# Editing an antibody against a DUF35 domain-containing protein

The binder covers a patch of strands and loops on a bacterial DUF35 domain-containing protein, where charged side chains lie among leucines, prolines and glycines.

Target sequence: MTTQTALREDTFRETPDGFTLLASRCHHCGHVSFPPATLCVACRAEALKPIDLGGRAELLCSTTVHMPSEHFAAGYTVGYVTMPGGQRIFTPLAPADDTPLTPGMPLKLEIAAMWQDDGTDIVAHRFVPDPA

Starting antibody Fv: VH: DVQLQESGPSLVKPSQTLSLTCSVTGDSVKYGQWSWIRKFPGNRLEYMGYVYDDGFSLYNPSLKSRISITRDTSKNQYYLDLNSVTTEDTATYYCANLYRGYWGQGTLVTVSA VL: DIVLTQSPATLSVTPGNSVSLSCRASQSVSFDLHWYQQKSHESPRLLIKYTFLRASGIPSRFSGSGSGTDFTLSINSVETEDFGMYFCQQSHVPPYTFGGGTKLEIK

This is the structural model for those sequences.
Amino acid sequence: MTTQTALREDTFRETPDGFTLLASRCHHCGHVSFPPATLCVACRAEALKPIDLGGRAELLCSTTVHMPSEHFAAGYTVGYVTMPGGQRIFTPLAPADDTPLTPGMPLKLEIAAMWQDDGTDIVAHRFVPDPA
Amino acid sequence: DVQLQESGPSLVKPSQTLSLTCSVTGDSVKYGQWSWIRKFPGNRLEYMGYVYDDGFSLYNPSLKSRISITRDTSKNQYYLDLNSVTTEDTATYYCANLYRGYWGQGTLVTVSA
Amino acid sequence: DIVLTQSPATLSVTPGNSVSLSCRASQSVSFDLHWYQQKSHESPRLLIKYTFLRASGIPSRFSGSGSGTDFTLSINSVETEDFGMYFCQQSHVPPYTFGGGTKLEIK
């Protein structure tokens, strides 16, 4: 069995209902920070508590990145999604061959292996089409 | 299909507490932002506040000393309590989830002696 | 509080013509500006979210544009069912606020 480790461990967790993204809510002003933070960027209070953002989203916009990176060939997709609470999250996207990305489409959170380091899968969040 | 329905008194006397219930079917109040909005005579809309997944509530500062928004996930309901009402609180009250576009039918509440 | 100023207050139009409704914010709300329609004796109906994204079931004759402080709702070829009130709403900074509305009426 391939071992796994998260690229960024404090951004998601598994629940009985599936994976959720993790964020922080400022209890002074209500601002939500993703990834989780200890200082509120809106009001600078240190009254942040963890919250779950869920695993459902809606596509706001997407683009194809044409510069290759260390681990990804050119042509990968990123974009903004909106979570049920109204938060805008910039995230990798994985379009399906027969489901092109269109604004407004429903998406679901997926935790996927992005590459391997020495036999260890590096897993991270992404959003994929959620055909209803 | 998601439906929101307000229930509560249509007439409240000044200085009393206005209490309304929003009953939700077809979606769970456990997730997302569940709001109360009111519409005054003359078509002015006011966002009163919300309750969110973590039980956090955020209120319009103009109402903060008088307002409470809570939920009961076992009944799939959330609630508005507005204390110490005056005739200026006469309005149509809506429950809503603005990000999902769900609104109740609205309930007119008149505050009169 | 962020003030949203809608103009005009009333817009009279013959069905088949196109119109634009304006919403100006007192400070930037980025793209967190939404549009609602409310017909007489009905609840508000979400038309456009996040400046440009049509809500489910909304006809393509409705479109939104803008950013920051200046936003526009456009209705191409107005139909008789489109008459009513239109409100903008911002969700950038609590307390969330609504505009004063534009009444779209038959000319």
């Amino acid at each position: 069995m391939t071992t796994q480790t998260a690229l960024r461990e404090d951004t998601f967790r598994e629940t009985p209902d599936g994976f959720t993204l993790l964020a922080s809510r400022c209890h002074h002003c209500g601002h939500v920070s993703f990834p989780p933070a200890t200082l509120c960027v809106a009001c600078r209070a240190e009254a942040l508590k963890p919250i779950d953002l869920g695993g459902r989203a809606e596509l706001l916009c997407s683009t194809t990145v044409h510069m290759p990176s260390e681990h990804f060939a050119a042509g990968y997709t990123v974009g903004y999604v909106t979570m049920p609470g109204g938060q805008r999250i910039f995230t990798p996207l994985a379009p399906a061959d027969d489901t092109p990305l269109t604004p407004g489409m429903p998406l679901k959170l997926e935790i996927a292996a992005m590459w391997q380091d020495d036999g260890t899968d590096i897993v991270a969040h992404r959003f994929v089409p959620d055909p209803a | 299909d998601v439906q929101l329905q307000e229930s509560g008194p249509s007439l409240v006397k000044p200085s009393q507490t206005l209490s309304l219930t929003c009953s939700v079917t077809g979606d769970s109040v456990k997730y997302g932002q569940w709001s109360w909005i009111r519409k005054f005579p003359g078509n002015r809309l006011e966002y009163m506040g919300y309750v969110y997944d973590d039980g956090f509530s955020l209120y319009n500062p103009s109402l903060k000393s008088r307002i409470s928004i809570t939920r009961d996930t076992s009944k799939n309901q959330y609630y508005l309590d507005l204390n110490s009402v005056t005739t200026e609180d006469t309005a149509t009250y809506y429950c809503a989830n603005l990000y999902r576009g769900y609104w109740g039918q609205g309930t007119l509440v008149t505050v009169s002696a | 509080d962020i003030v949203l100023t809608q103009s005009p207050a009333t817009l009279s139009v013959t069905p088949g013509n196109s119109v634009s409704l304006s919403c100006r914010a007192s400070q930037s709300v980025s793209f967190d500006l939404h549009w609602y329609q409310q017909k007489s004796h009905e609840s508000p109906r979400l038309l456009i979210k996040y400046t440009f994204l049509r809500a489910s079931g909304i006809p393509s004759r409705f479109s939104g544009s803008g950013s920051g402080t200046d936003f526009t709702l456009s209705i191409n070829s107005v139909e008789t069912e489109d008459f009513g009130m239109y409100f903008c709403q911002q969700s950038h900074v609590p307390p969330y606020t609504f505009g004063g509305g534009t009444k779209l009426e038959i000319k």

All structures and binding effects here are computed, and none has been measured. Numbering runs sequentially along each chain, not by an antibody scheme. Each variant is made from, and compared with, the best design so far: the incumbent.

## Heavy-chain D53K

Heavy-chain D53, in CDR-H2, grazes target D52. What happens when its charge is reversed?

The edit is predicted to strengthen binding and is carried forward. The lysine lightly touches target D52, L53 and G54, probably replacing repulsion with attraction. Nearby, heavy-chain Y52 shifts from target R25 to I51 and the D52 backbone, while heavy-chain Y50 loses its hydrogen bond to R25.

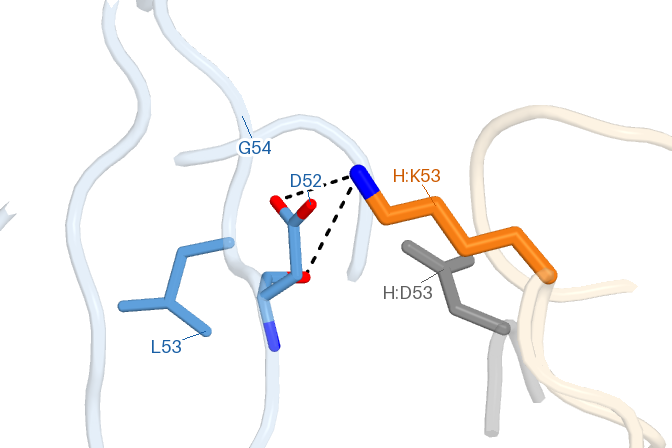
Heavy-chain D53K beside target D52, L53 and G54, with the old side chain gray, the new one orange and target residues blue. These views use one predicted model apiece and draw its polar contacts as dashes; the text goes by what most predictions agree on, which may be fewer bonds.

## Heavy-chain Y52E/S57A, light-chain T51M

Heavy-chain Y52 rests against target I51 and hydrogen-bonds to the D52 backbone; the other edited residues have no lasting contact. How does this combination fare?

It is predicted to bind worse, so the incumbent stays. Heavy-chain E52 forms a salt bridge with target R25, but heavy-chain D54 loses its own. The variant may therefore surrender the tyrosine's contacts for little gain.

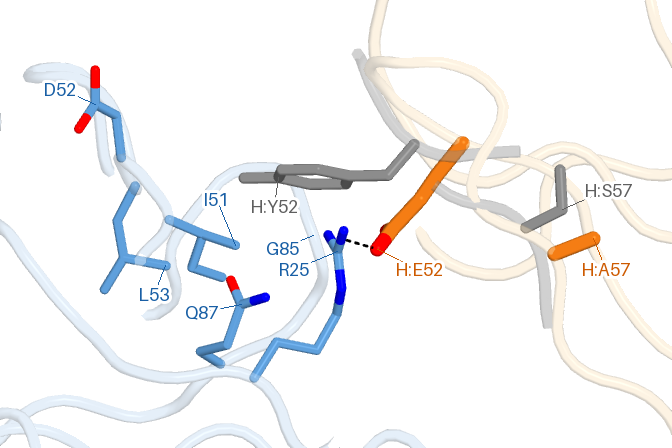
Heavy-chain Y52E/S57A near target R25, I51 and D52.

## Heavy-chain Y52L/F56E, light-chain P94V

Heavy-chain Y52 meets target I51 and D52, and heavy-chain F56 lies against target R25 and H27. Light-chain P94 brushes target C29. What follows from replacing all three?

The calculation strongly disfavors the variant and cannot place it reliably. Removing both CDR-H2 rings plausibly costs packing, though no edit can be blamed individually.

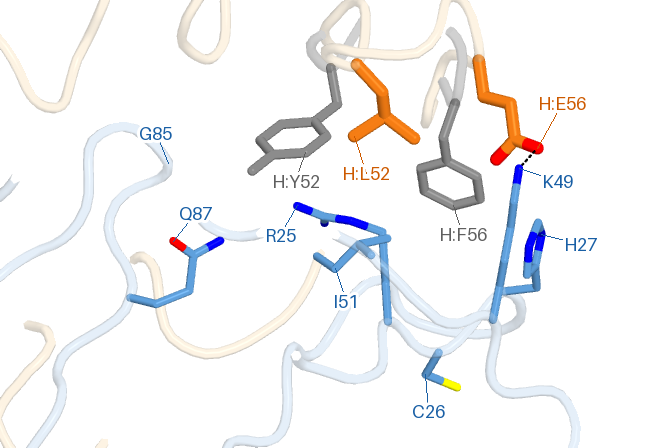
Heavy-chain Y52L/F56E near target R25, H27 and I51.

## Heavy-chain G32A

Heavy-chain G32, in CDR-H1, only just reaches target P84. Does an added methyl group matter?

Predicted binding is essentially unchanged, and the glycine stays. Alanine does nestle against P84, but this small contact apparently adds little.

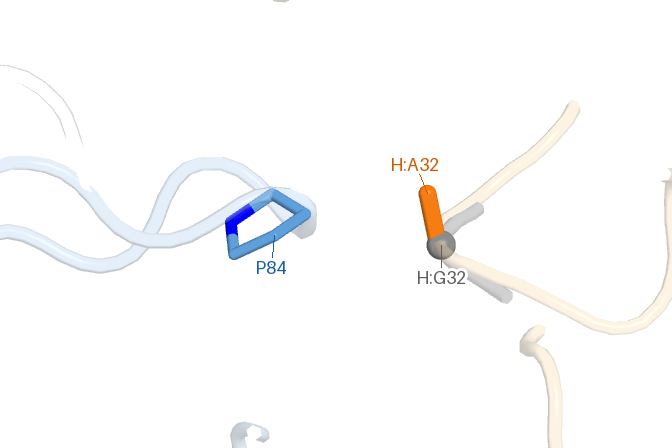
Heavy-chain G32A beside target P84.

## Light-chain D32F

Light-chain D32, in CDR-L1, forms a salt bridge with target R88. How does an aromatic ring compare?

It is predicted to weaken binding greatly and is dropped. No dependable model of the complex emerges, but losing the charge pair is a likely cause.

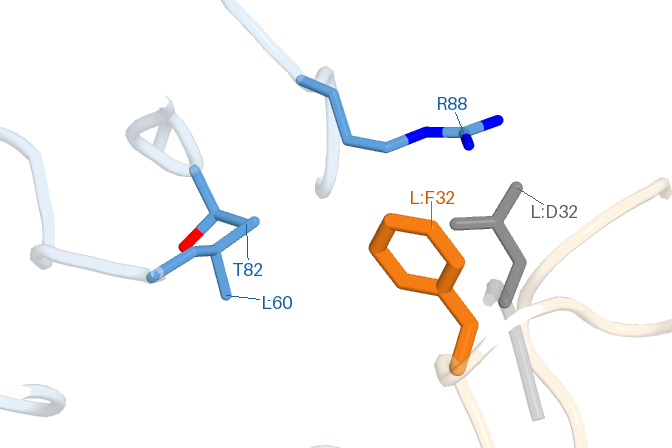
Light-chain D32F with target L60, T82 and R88.

## Heavy-chain V29K/Y52E, light-chain F31M

Heavy-chain V29 has no regular target partner, heavy-chain Y52 still meets target I51 and D52, and light-chain F31 skims target R88. What do these edits do together?

They are predicted to improve binding, and all three enter the incumbent. Heavy-chain E52 pairs with target R25, this time without displacing heavy-chain D54. Light-chain M31 grazes target L60 and R88, and heavy-chain Y31 gains packing against target D52 and G54. Acids sharing R25 may help, but Y52E also appeared in a disfavored variant, so its value seems to depend on context.

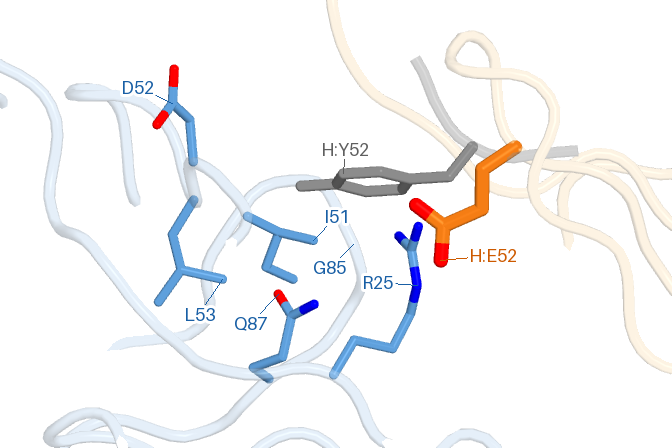
Heavy-chain Y52E near target R25, I51 and D52.

## Heavy-chain F56N/Y99W, light-chain M31N

Heavy-chain F56 covers target R25, H27 and G30. Heavy-chain Y99, in CDR-H3, hydrogen-bonds to target T82 and lies against T82, P84 and G86. Light-chain M31 brushes target L60 and R88. What comes of two amides and a larger ring?

The variant is predicted to bind far worse, and its placement is uncertain. Asparagine may offer too little packing surface, or tryptophan may fit poorly where tyrosine's hydroxyl sat.

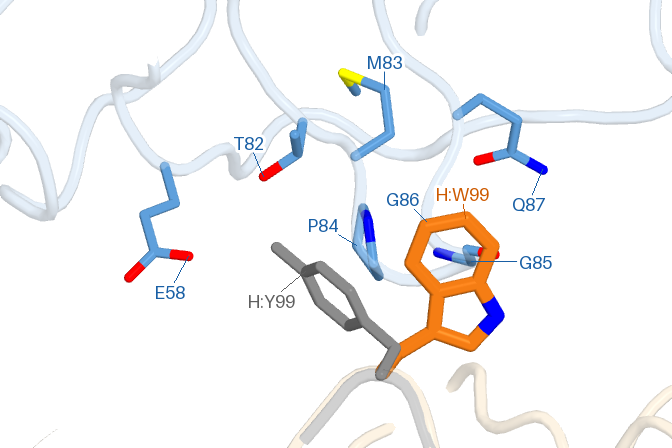
Heavy-chain Y99W, laid onto the earlier design's pose, near target T82, P84 and G86.

## Heavy-chain G32A/R100Y, light-chain S30E

Neither heavy-chain residue consistently touches the target in the incumbent, while light-chain S30 hydrogen-bonds to target R88. Which way do these edits tip the balance?

Predicted binding hardly moves, and none is kept. Light-chain E30 makes a salt bridge with R88, and heavy-chain Y100 grazes target E58 and P84. However, heavy-chain Y31 loses its packing against target D52 and G54, which may cancel any gain.

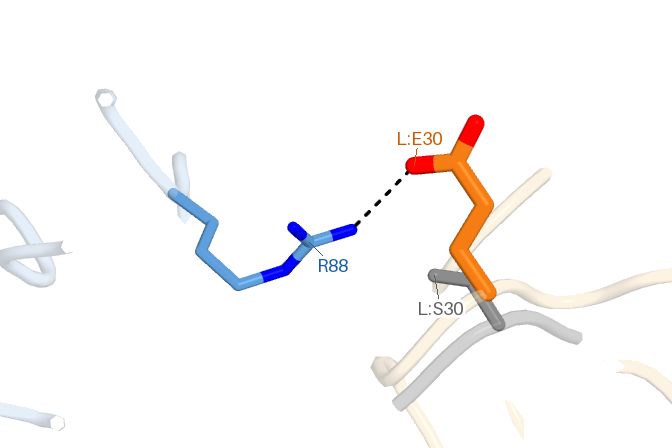
Light-chain S30E beside target R88.

## Heavy-chain S57A/R100Y, light-chain D32F

Heavy-chain S57 and R100 lack stable contacts, and light-chain D32 pairs with target R88. How does phenylalanine fare in this company?

The variant is predicted to bind about as well as the incumbent, which stays. Light-chain F32 lies against R88, while light-chain S30 and Y50 lose hydrogen bonds. Heavy-chain Y100 now presses on target P84 and heavy-chain Y99 on target E58, possibly compensating for the lost salt bridge.

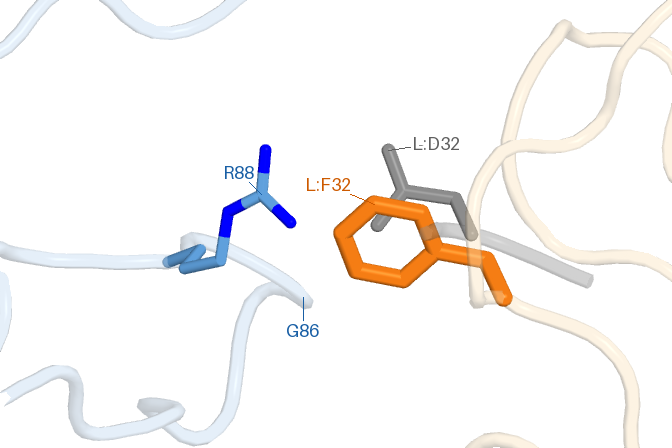
Light-chain D32F with target G86 and R88.

## Light-chain V93S

Light-chain V93, in CDR-L3, makes no persistent contact. Does a small polar residue change anything?

The calculation shows no real preference, so valine remains. Serine does not engage the target either, which probably explains the indifference.

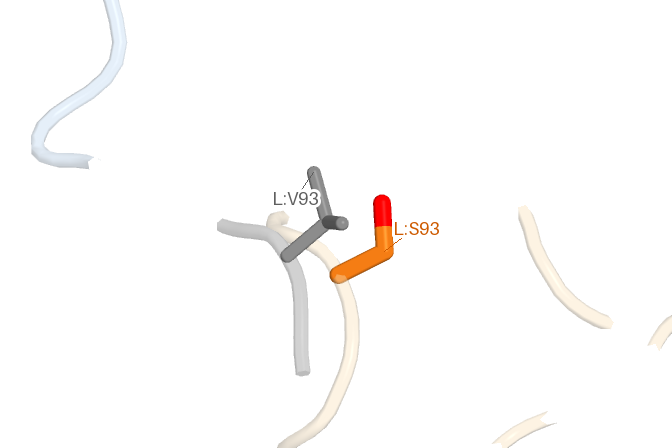
Light-chain V93S, with no target residue close enough to draw.

## Light-chain D32F, revisited

Light-chain D32 still pairs with target R88, but its neighbor is now light-chain M31. What does D32F do alone in this setting?

It is predicted to impair binding severely. The ring packs against R88, but the salt bridge is gone, along with the contacts that light-chain S30 and Y50 made with that arginine. Packing seems a poor substitute for charge here unless other edits compensate.

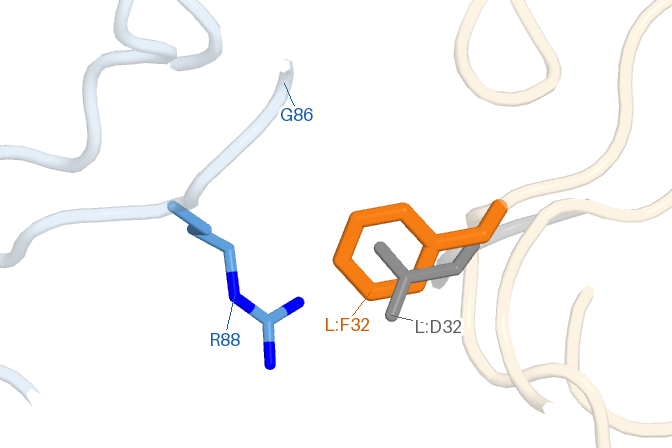
Light-chain D32F near target G86 and R88.

## Heavy-chain Y31V/D54Y, light-chain H92Q

Heavy-chain Y31 lies across target D52, G54 and P84, and heavy-chain D54 pairs with target R25. Light-chain H92 has no steady partner. What is the effect of changing them together?

The variant is heavily disfavored by the calculation. Neither new heavy-chain residue holds a contact, light-chain Q92 merely skims target R88, and heavy-chain Y99 loses its hold on target T82 and P84. The missing ring and salt bridge are both plausible causes.

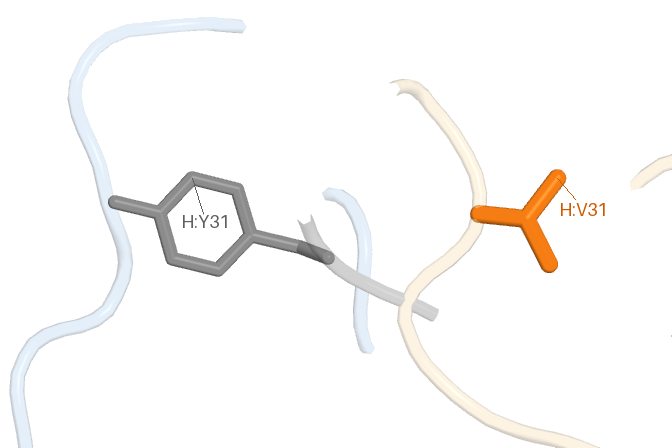
Heavy-chain Y31V, with the old binder laid onto the new pose and no target residue close enough to draw.

## Light-chain D32Y/Y50R/L53R

Light-chain D32 pairs with target R88. In CDR-L2, light-chain Y50 rests on target L60, T82 and R88 and hydrogen-bonds to the G86 backbone, while light-chain L53 covers target L60, P103 and G104. How do a tyrosine and two arginines compare?

They are predicted to weaken binding sharply, leaving no trustworthy pose. Removing an acid and adding positive charge near R88 may cause repulsion, and arginines probably suit the nonpolar surface around L60 poorly.

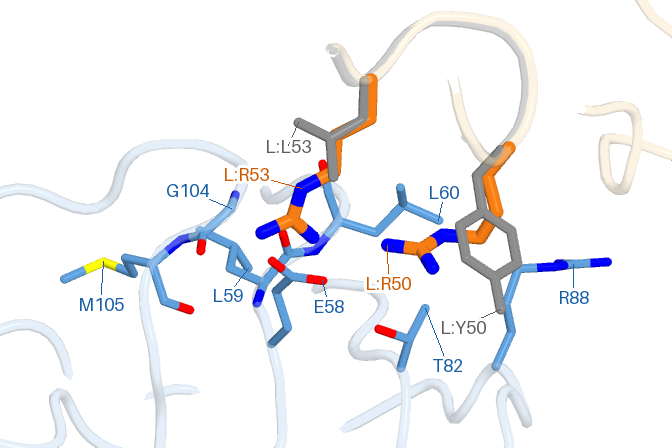
Light-chain Y50R/L53R, laid onto the earlier design's pose, near target L60, T82, R88 and G104.

## Heavy-chain R100Y, light-chain S30E/P94H

Heavy-chain R100 has no lasting contact, light-chain S30 hydrogen-bonds to target R88, and light-chain P94 brushes target C29. Where does this combination land?

It is favored by the calculation and becomes the incumbent. Light-chain E30 forms a salt bridge with R88, and light-chain M31 settles against the same arginine. Heavy-chain Y100 and light-chain H94 only graze target P84 and C29, respectively. When R100Y and S30E came with G32A, heavy-chain Y31 lost packing; here it does not, which may let the new bridge count. The histidine's slight contact does not reveal its role.

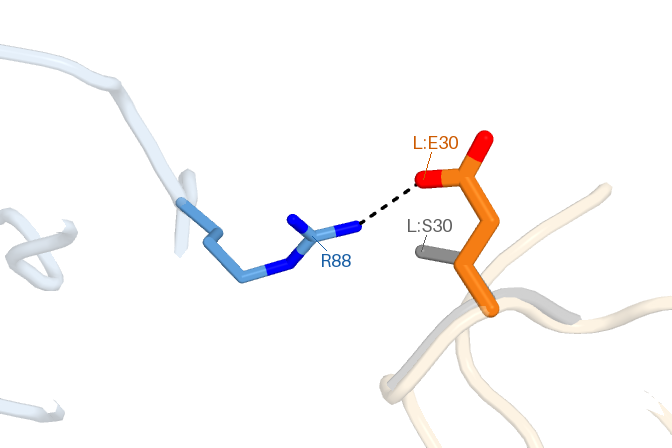
Light-chain S30E next to target R88.

## Heavy-chain K30D/D54L, light-chain D32L

Each old residue makes a salt bridge: heavy-chain K30 with target D17, heavy-chain D54 with target R25, and light-chain D32 with target R88. What do a charge reversal and two leucines bring?

The variant is predicted to bind worse and is set aside. Light-chain L32 packs against R88, but the new heavy-chain residues find no stable partners. New hydrogen bonds from heavy-chain Q33 and Y99 to the target backbone apparently do not repay the lost charge pairs.

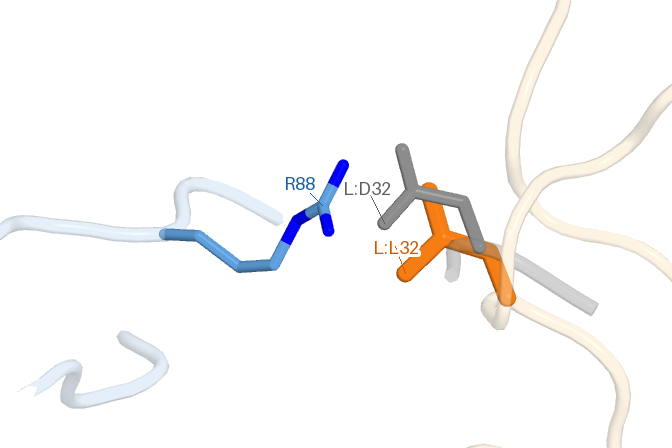
Light-chain D32L beside target R88.

## The resulting design

The best design carries heavy-chain V29K/Y52E/D53K/R100Y and light-chain S30E/F31M/P94H. It is predicted to bind far better than the start, and its interface is modelled with confidence.

Final sequence: VH: DVQLQESGPSLVKPSQTLSLTCSVTGDSKKYGQWSWIRKFPGNRLEYMGYVEKDGFSLYNPSLKSRISITRDTSKNQYYLDLNSVTTEDTATYYCANLYYGYWGQGTLVTVSA VL: DIVLTQSPATLSVTPGNSVSLSCRASQSVEMDLHWYQQKSHESPRLLIKYTFLRASGIPSRFSGSGSGTDFTLSINSVETEDFGMYFCQQSHVHPYTFGGGTKLEIK

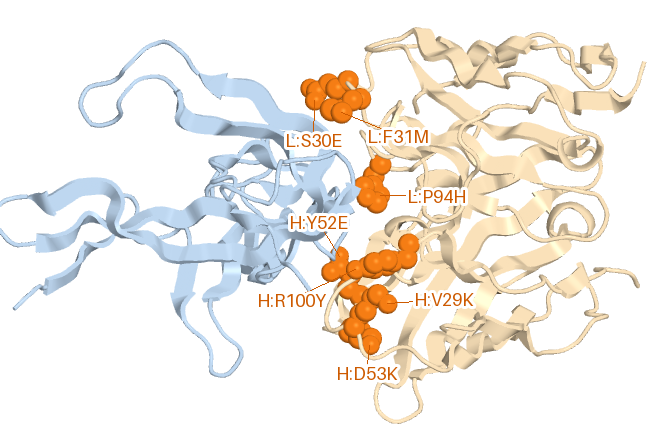
The whole final complex, with the target pale blue, the binder pale orange and side chains that differ from the start as orange spheres.

## What this target wants

The predictions favor acids around the target's arginines, supported by packing. Heavy-chain E52 and D54 pair with target R25 beside heavy-chain F56, and light-chain E30 and D32 pair with target R88 beside light-chain M31 and Y50. Lysines face the target's acids: heavy-chain K30 at D17, light-chain K49 at E58, and heavy-chain K53 near D52. Of the retained edits, only D53K was favored on its own.

Elsewhere, the models favor aromatic and nonpolar side chains: heavy-chain Y31 and Y99 around target P84, and light-chain Y50, F52 and L53 around target L60. They generally disfavor trading salt bridges for hydrophobic bulk, and they count against combinations that replace heavy-chain Y31, F56 or Y99 or bring arginines toward target L60 and R88.